# A helical minibinder on a bacterial DJ-1/PfpI domain

The binder covered a stretch of loops and adjoining helices on a bacterial DJ-1/PfpI domain-containing protein. On this surface, prolines and leucines offered small nonpolar patches among arginines, acidic side chains and exposed backbone groups.

Target sequence: MGKIICLVTEDFADFEITLVFHKIKNIGQREVISAGYTYEAVMSESGLYYKPNLTVLEALELEDIEGLIIPGGPIRNQRPELTDLIVKLNSDKLLLAAICNGPQYLGRAGVLHSHAFTTSCSIEAIYKLGAEDPFPRVNYRDERVVRDGNIITAKGRAFVDFSFEVFDYLNIYEDRYEEQEQLFKNIMNK

Starting minibinder, 83 residues: GLTDGEREDLLAQVRELNGVYADLEAQYLALRALKDDSPENKQAILDVDAQAGVVEAQIQAIHLILVEDRAKTDPSARYQYFH

Folding the sequences together gives this model.
């Protein structure tokens, strides 16, 4: 069984990734691992503390990684070890999934030049912060979720769509199509 | 709210701080490339990492000022920054 890594950082948007990881763990039976830049607990945008299982540097040395999922959060500088992890996983064609502003890290790592993608992160918002745009905008698609090869990106509001695209990529439901469909209906019905 | 001049000053500070951060990133990478496990090199890496953290915090503080000013007239401003 492979490992799926969740990047956890100060002010990350935990609501965007809790559905996907719940099912990755409980249906897909993958090992879920939180990675931070240090071992210290971080506070999410929801005000909840998350203590990383390990560091991003340690994640670079892990075996059997199937993918990395990056939640949204503030527009922020990139740590070199995160770039190293993203590049390593992309070179092995392993899952890179990022939601809302999370794709900024894929952009800075240079892996979006060859992939269609989406993001909540507008060019205007970045320029108004005095930052350089990390995205190859020619590859941008104004869609809720975009999957191109090993890379899945989504707008933050589409966190359910994002989760189901990841479930399909990882094949966590296998041939249990009715169970997967019923989950979608249960979430979306009023 | 911010005057146009105040906003431009903050943006210039962000650009300068991003330059400082890029230099610290290069120093960090150079120290790691030595593959030197001595206590002196380990401490140098920790010191550069700590300095980068301070610079990142300064950038984030300025970002928050800019975002809060923008939010006075743009209801999407905080969402765009935090998500």
């Amino acid at each position: 069984m492979g490992k799926i890594i969740c990047l956890v950082t100060e002010d990350f948007a935990d609501f965007e990734i809790t559905l996907v990881f719940h099912k990755i763990k409980n249906i897909g039976q993958r090992e879920v691992i939180s990675a931070g830049y240090t071992y210290e607990a971080v506070m999410s945008e929801s005000g909840l503390y998350y203590k990383p299982n390990l560091t991003v540097l340690e994640a670079l040395e892990l075996e059997d990684i199937e993918g990395l999922i990056i939640p949204g959060g503030p527009i922020r500088n990139q740590r070199p070890e995160l770039t190293d992890l993203i590049v390593k996983l992309n070179s092995d064609k392993l899952l890179l999934a990022a939601i809302c502003n999370g794709p900024q890290y894929l952009g800075r790592a240079g892996v979006l030049h060859s992939h269609a993608f989406t993001t909540s992160c507008s060019i205007e918002a970045i320029y108004k912060l005095g930052a350089e745009d990390p995205f190859p905008r020619v590859n941008y698609r104004d869609e809720r979720v975009v999957r191109d090869g090993n890379i899945i990106t989504a707008k933050g509001r589409a966190f359910v769509d994002f989760s189901f695209e990841v479930f399909d990529y990882l094949n966590i439901y296998e041939d249990r199509y009715e169970e997967q469909e019923q989950l979608f209906k249960n979430i979306m019905n009023k | 709210g911010l005057t146009d001049g105040e906003r431009e000053d903050l943006l210039a500070q962000v650009r300068e701080l991003n330059g400082v951060y890029a230099d610290l990133e290069a120093q960090y990478l150079a120290l790691r490339a030595l593959k030197d496990d001595s206590p002196e090199n380990k401490q140098a890496i920790l010191d550069v990492d700590a300095q980068a953290g301070v610079v990142e915090a300064q950038i984030q503080a300025i970002h928050l000022i800019l975002v809060e000013d923008r939010a006075k007239t743009d209801p999407s401003a905080r969402y765009q920054y935090f998500h």

All structures and all shifts in binding described here were computed, and none was checked by experiment. Each candidate was compared with the running best, initially the starting design. Swaps always refer to the binder.

## 1. Y21F

Tyr21, in the binder's first helix, lay against target Asn77. Removing its hydroxyl left the ranking about the same, and the swap was not kept. Phe21 touched target Asn77, Gln78 and Arg79, so the ring seemed sufficient here.

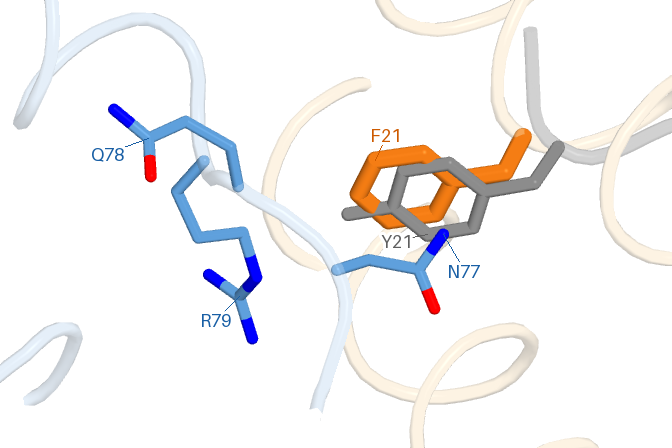
Y21F beside target Asn77, Gln78 and Arg79, with the old side chain gray, the new one orange and target residues blue. Only one of the repeated predictions is pictured each time, with dashes for its possible hydrogen bonds; the text goes by what most predictions agree on, which may be fewer bonds.

## 2. A52Q

Ala52, in the binder's second helix, had no lasting contact with the target. The candidate ranked far worse and was dropped. No reliable complex was predicted, which left it unclear why glutamine was so costly in this sequence.

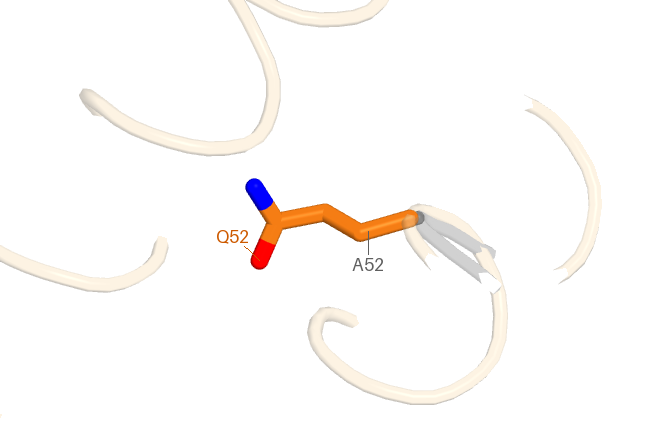
A52Q laid onto the earlier design's pose, with no target residue near enough to draw.

## 3. V14F, Y81T and H83Y

Binder Val14 touched target Gly130, while Tyr81 rested on target Pro74 and Leu129. Binder His83 met target Phe15 and Cys100 and hydrogen-bonded to Glu45. The backbones of both Tyr81 and His83 bonded to target Asn101.

This candidate came out far behind in the prediction and could not be placed with confidence. Disturbing the well-connected C-terminus may have contributed, but no single swap could be blamed.

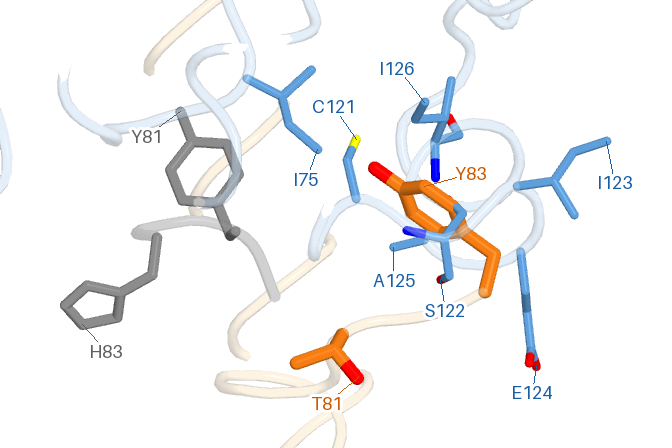
H83Y and Y81T laid onto the earlier pose, near target Ile75 and Cys121 through Ile126.

## 4. N18L

Asn18, in the binder's first helix, formed a hydrogen bond with target Asn77. With leucine there, the design ranked far worse and had no dependable binding geometry. Leucine is similar in size but lacks the amide, suggesting that the hydrogen bond mattered.

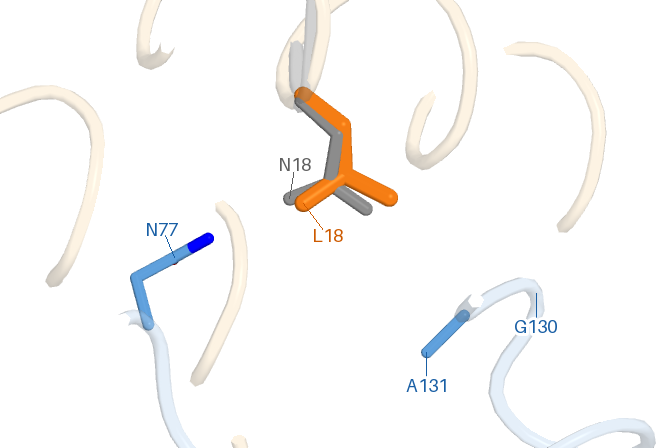
N18L laid onto the earlier pose, with target Asn77, Gly130 and Ala131.

## 5. H63I

From the second helix, binder His63 leaned on target Leu129 and hydrogen-bonded to its backbone. The swap ranked worse, leaving the starting design as the running best. Ile63 still touched Leu129, but nonpolar contact apparently did not make up for the lost bond.

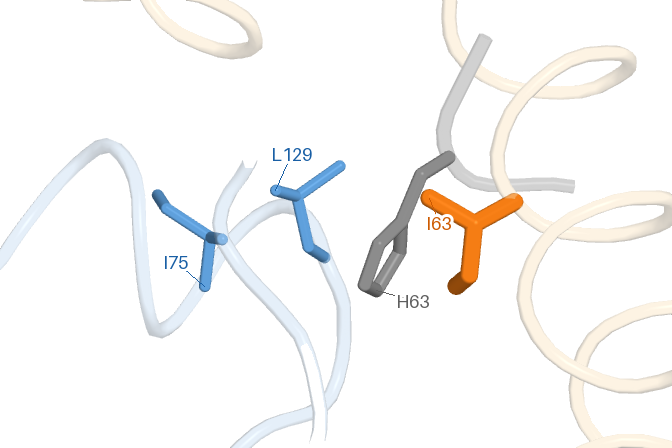
H63I with target Ile75 and Leu129.

## 6. Y21F and F82Y

Binder Tyr21 touched target Asn77. Phe82, in the binder's third helix, lay against target Glu45 and shared a backbone hydrogen bond with Gly73. The pair came out ahead in the prediction and was carried forward.

Phe21 again met target Asn77, Gln78 and Arg79, while Tyr82 settled against target Asp11 and Pro74. Since Y21F alone had been neutral, the gain probably came from F82Y or from the combination. A more polar ring may have suited this partly acidic patch.

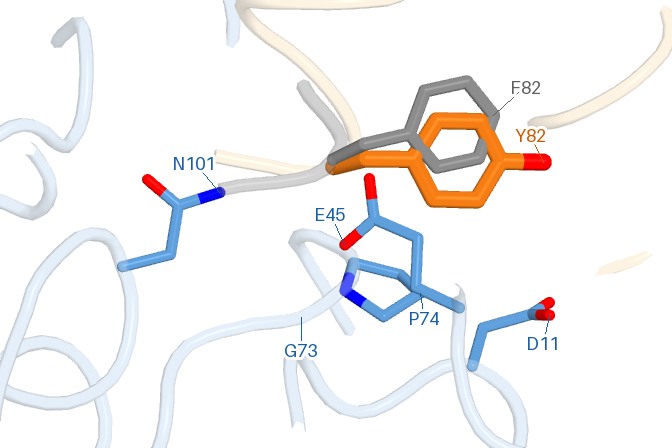
F82Y among target Asp11, Glu45, Gly73, Pro74 and Asn101.

## 7. H63M and Y81A

Binder His63 bonded to the backbone of target Leu129. Binder Tyr81 touched target Pro74, Ile75 and Leu129, with backbone bonds to Ile75 and Asn101. Replacing both gave a candidate that ranked far worse, with no trustworthy complex. Losing a polar anchor and a large ring together was a plausible cause, though their shares could not be separated.

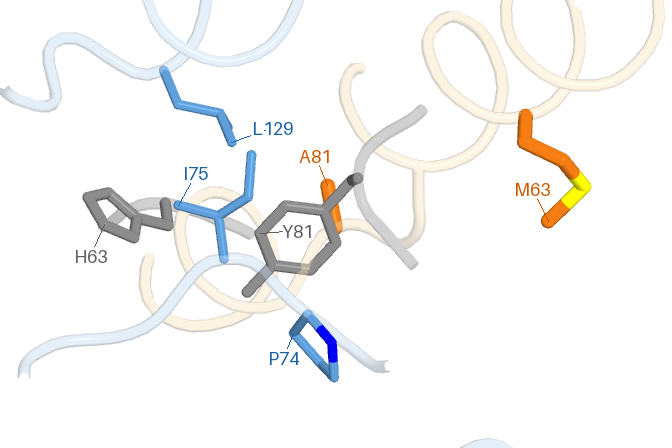
Y81A and H63M with target Pro74, Ile75 and Leu129.

## 8. I45R

Ile45, in the binder's second helix, sat against target Leu57. Arginine came out behind in the prediction and was discarded. It only grazed Leu57, and binder Asp49 lost contact with that residue too. A long, charged side chain was probably a poor partner for the leucine.

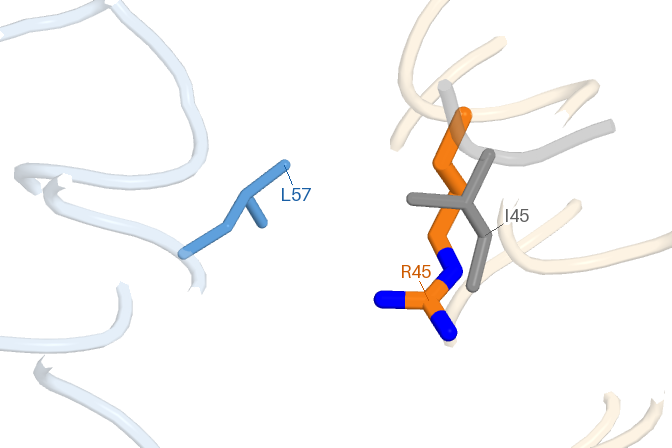
I45R beside target Leu57.

## 9. I59A

Further along the same helix, binder Ile59 made only glancing contact with target Asn77. The alanine candidate ranked better and became the running best. Ala59 was just as marginal at Asn77, so the contacts did not explain the gain.

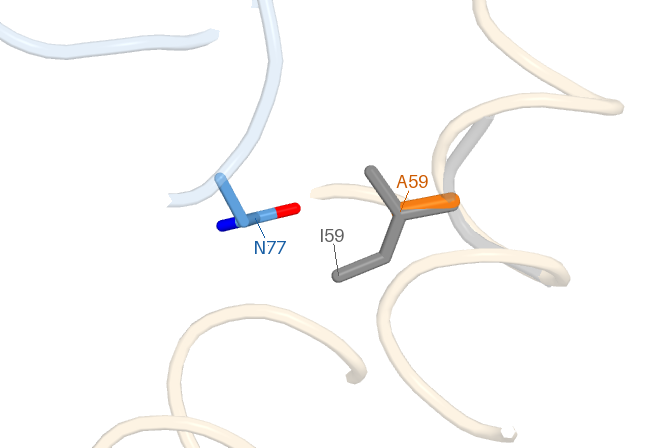
I59A beside target Asn77.

## 10. D49S, A52Q and A59I

Binder Asp49 touched target Leu57 and made a salt bridge and a backbone hydrogen bond with Arg79, but sat near the like charge of target Glu81. Binder Ala52 had no steady partner, and Ala59 brushed target Asn77. Together the swaps ranked better, and all were kept, restoring Ile59.

Ser49 only skimmed the target, while Gln52 lay along target Arg79 and hydrogen-bonded to it. Ile59 remained peripheral. A52Q alone had ranked far worse in the starting design, so context mattered. Removing Asp49 may have freed Arg79 for glutamine and eased repulsion from Glu81, although no candidate isolated that swap.

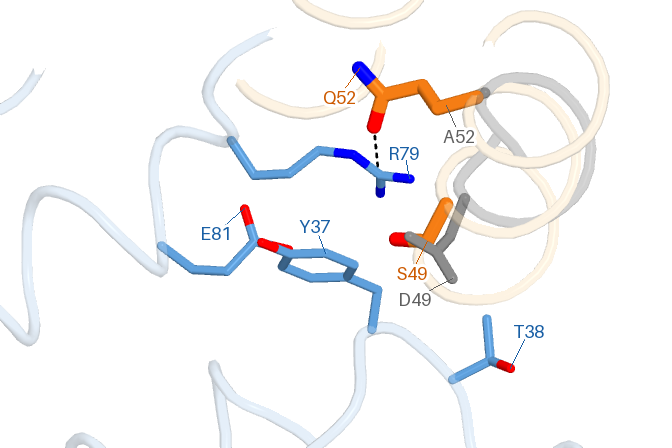
D49S and A52Q near target Tyr37, Thr38, Arg79 and Glu81, with the old binder laid onto the new pose.

## 11. I45V and Q60S

Binder Ile45 now scarcely reached target Leu57. Gln60, also in the second helix, hydrogen-bonded to target Asp11 and Arg76 and touched Pro74. The prediction put this candidate behind the running best.

Val45 met Leu57, while Ser60 retained only the bond to Arg76. Serine may have been too small to fill the site, but its effect was not tested alone.

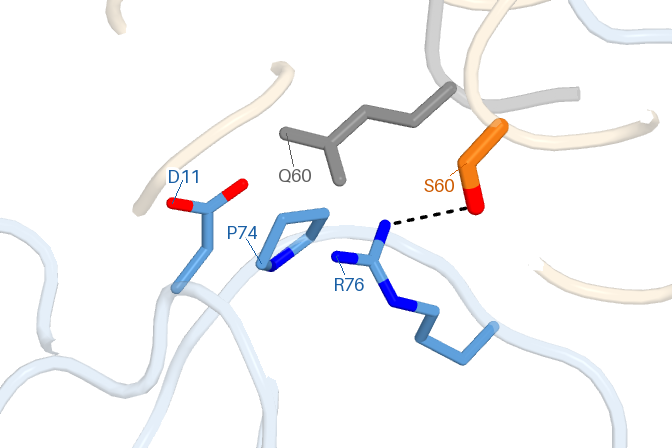
Q60S with target Asp11, Pro74 and Arg76.

## 12. F21D, Q60M and L66F

Binder Phe21 rested on target Asn77 and Arg79, Gln60 bridged target Asp11 and Arg76, and Leu66 touched target Leu129. The combination ranked worse and was set aside.

Asp21 hardly reached the target. Met60 lay against target Pro74 and Arg76 without hydrogen bonds, and Phe66 stayed on Leu129. Either the missing ring at 21 or the lost bonds could have contributed.

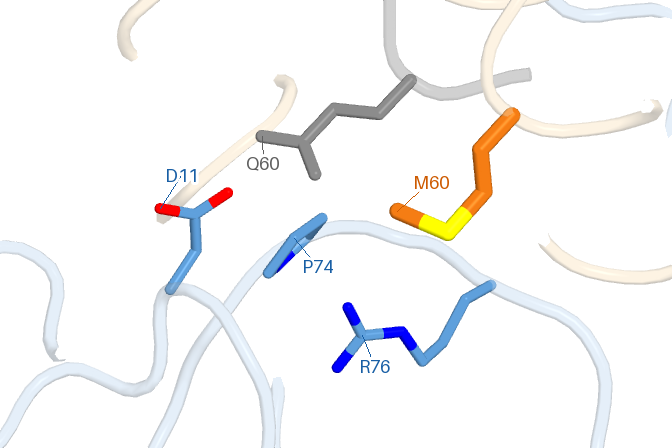
Q60M with target Asp11, Pro74 and Arg76.

## 13. R32H, H63I and H83K

Binder Arg32 touched target Leu57 and formed a salt bridge with Asp84, while His63 bonded to the backbone of target Leu129. The binder's terminal His83 nestled against target Ala13, Gly72 and Cys100 and bonded to Glu45. This candidate came out far behind in the prediction.

His32 and Ile63 kept only faint contacts, and Lys83 shifted to target Ser120 and the backbone of Gly73. The combined loss of polar anchors probably explained the drop; H63I had already been unfavorable alone.

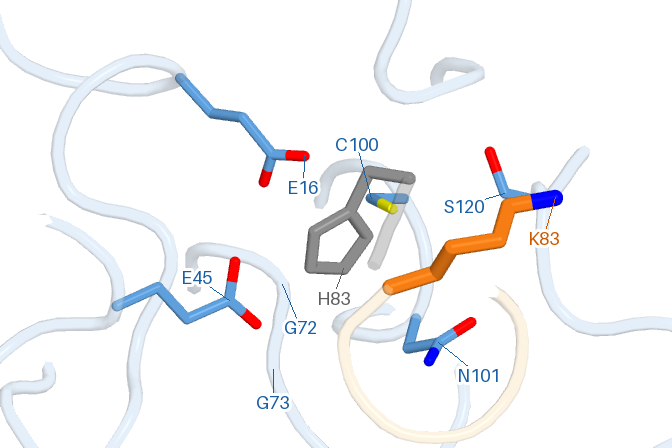
H83K among target residues including Glu45, Gly73, Cys100 and Ser120.

## 14. I45V and Q60V

Binder Ile45 lay at the edge of target Leu57, and Gln60 bonded to target Asp11 and Arg76. With valine at both positions, the candidate ranked about level and was not adopted.

Val45 met Leu57, and Val60 rested against Arg76. Candidate 11 differed only in having serine at 60, suggesting that a branched nonpolar side chain could offset the lost hydrogen bonds better than a small polar one.

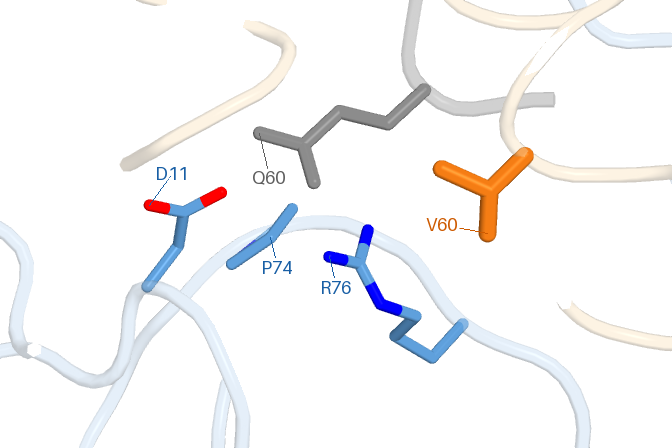
Q60V with target Asp11, Pro74 and Arg76.

## 15. Y82K

In the running best, binder Tyr82 only brushed target Glu45. Lysine made no clear difference to the ranking, so tyrosine stayed. Lys82 formed a salt bridge with target Asp11, whose benefit may have been offset by the cost of stripping water from the charges.

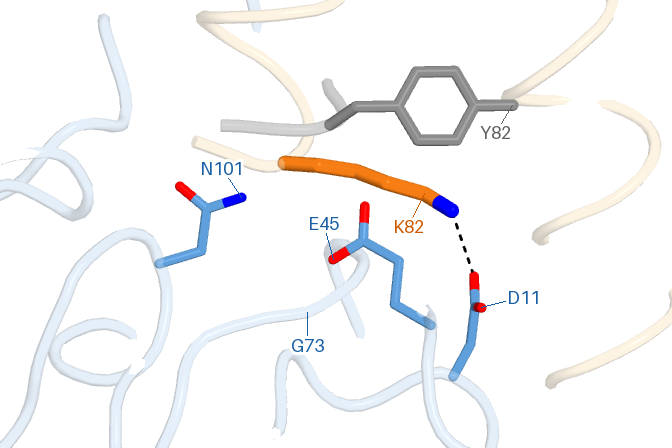
Y82K with target Asp11, Glu45, Gly73 and Asn101.

## 16. N18Q, S49L and Q52L

Binder Asn18 bonded to target Asn77, and binder Gln52 to target Arg79. Ser49 lightly touched target Tyr37, Thr38, Arg79 and Glu81. The candidate came out roughly even and was not carried forward.

Gln18 preserved the bond to Asn77, consistent with a preference for an amide there. Leu49 met target Leu57 and Glu81 and made a backbone bond to Arg79, while Leu52 lay on target Pro80. These contacts may have compensated for the lost glutamine bond.

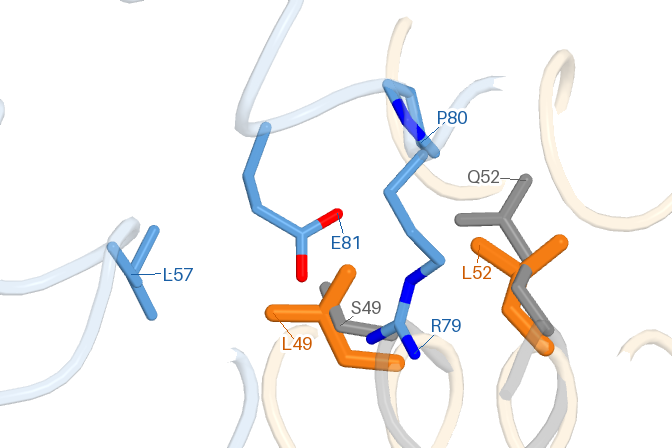
S49L and Q52L near target Leu57, Arg79, Pro80 and Glu81, with the old binder laid onto the new pose.

## 17. H63Q

Binder His63 both touched target Leu129 and bonded to its backbone. The ranking was essentially unchanged by glutamine, and histidine was retained. Gln63 reproduced both interactions, which supported the idea that isoleucine had fallen behind for lack of a hydrogen bond.

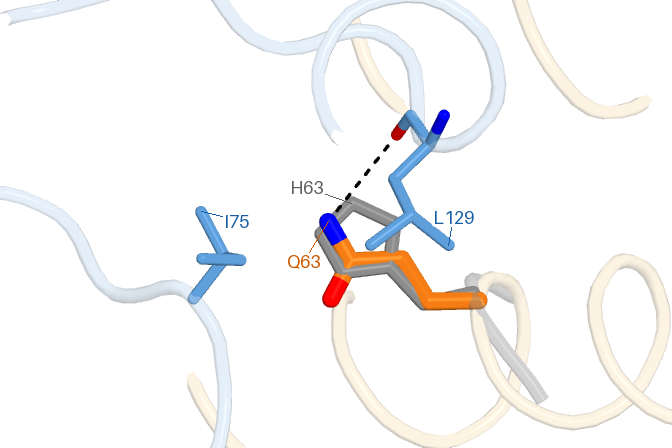
H63Q with target Ile75 and Leu129.

## 18. G53W and E56G

In the binder's second helix, Gly53 just reached target Arg79, while Glu56 formed a salt bridge with that arginine and lay against target Arg76. The pair ranked far worse.

Trp53 met target Tyr37 and Arg79, but Gly56 had no stable partner. The lost salt bridge, the added bulk or a helix loosened at position 56 could each have contributed.

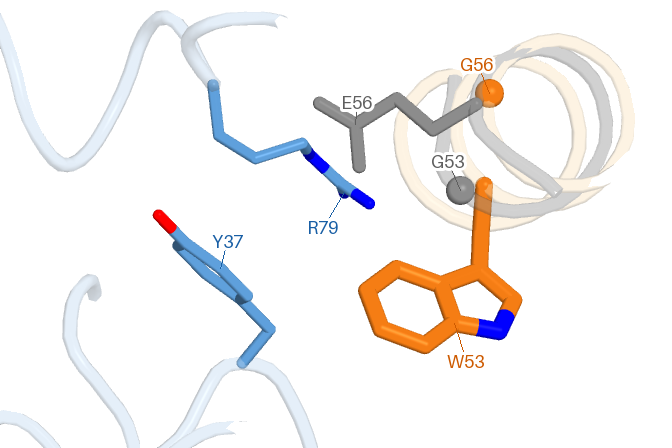
E56G and G53W near target Tyr37 and Arg79, with the old binder laid onto the new pose.

## The best design and the target's preferences

Candidate 10 was the best overall and ranked far better than the start in predicted binding. It carried Y21F, D49S, A52Q and F82Y.

Final sequence: GLTDGEREDLLAQVRELNGVFADLEAQYLALRALKDDSPENKQAILDVSAQQGVVEAQIQAIHLILVEDRAKTDPSARYQYYH

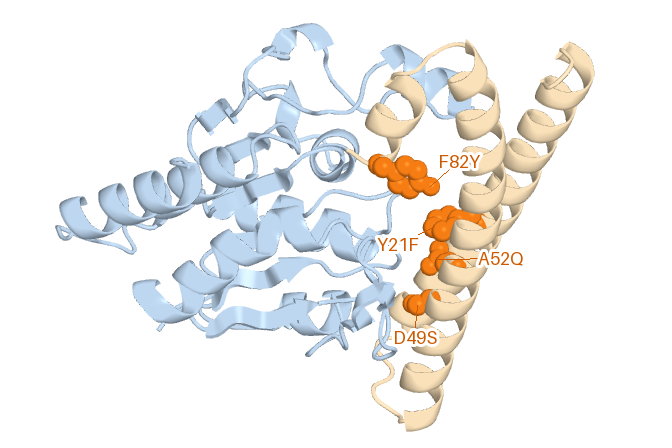
The final complex, with the target pale blue, the binder pale orange and side chains that differ from the start as orange spheres.

The predictions favored polar anchors supported by modest nonpolar contacts. On the binder's first helix, this meant an amide at 18 for target Asn77 and an aromatic ring at 21. Binder Glu25, Tyr28 and Leu29 covered target Pro80, and Arg32 paired with target Asp84.

On the second helix, the favored arrangement offered Gln52 and Glu56 to target Arg79, with serine at 49; leucines at 49 and 52 were tolerated together. Position 60 accepted glutamine or, alongside Val45, valine. Position 63 did best with histidine or glutamine bonding to the backbone of target Leu129. At the C-terminus, position 82 took tyrosine or lysine, while every candidate that replaced Tyr81 or His83 ranked far worse, though always with other swaps present.

The predictions disfavored nonpolar replacements at 18 and 63, arginine at 45, and Gln52 introduced alone beside Asp49. Less directly, the combined swaps argued against aspartate at 21, serine at 60, and giving up the salt bridges at 32 and 56.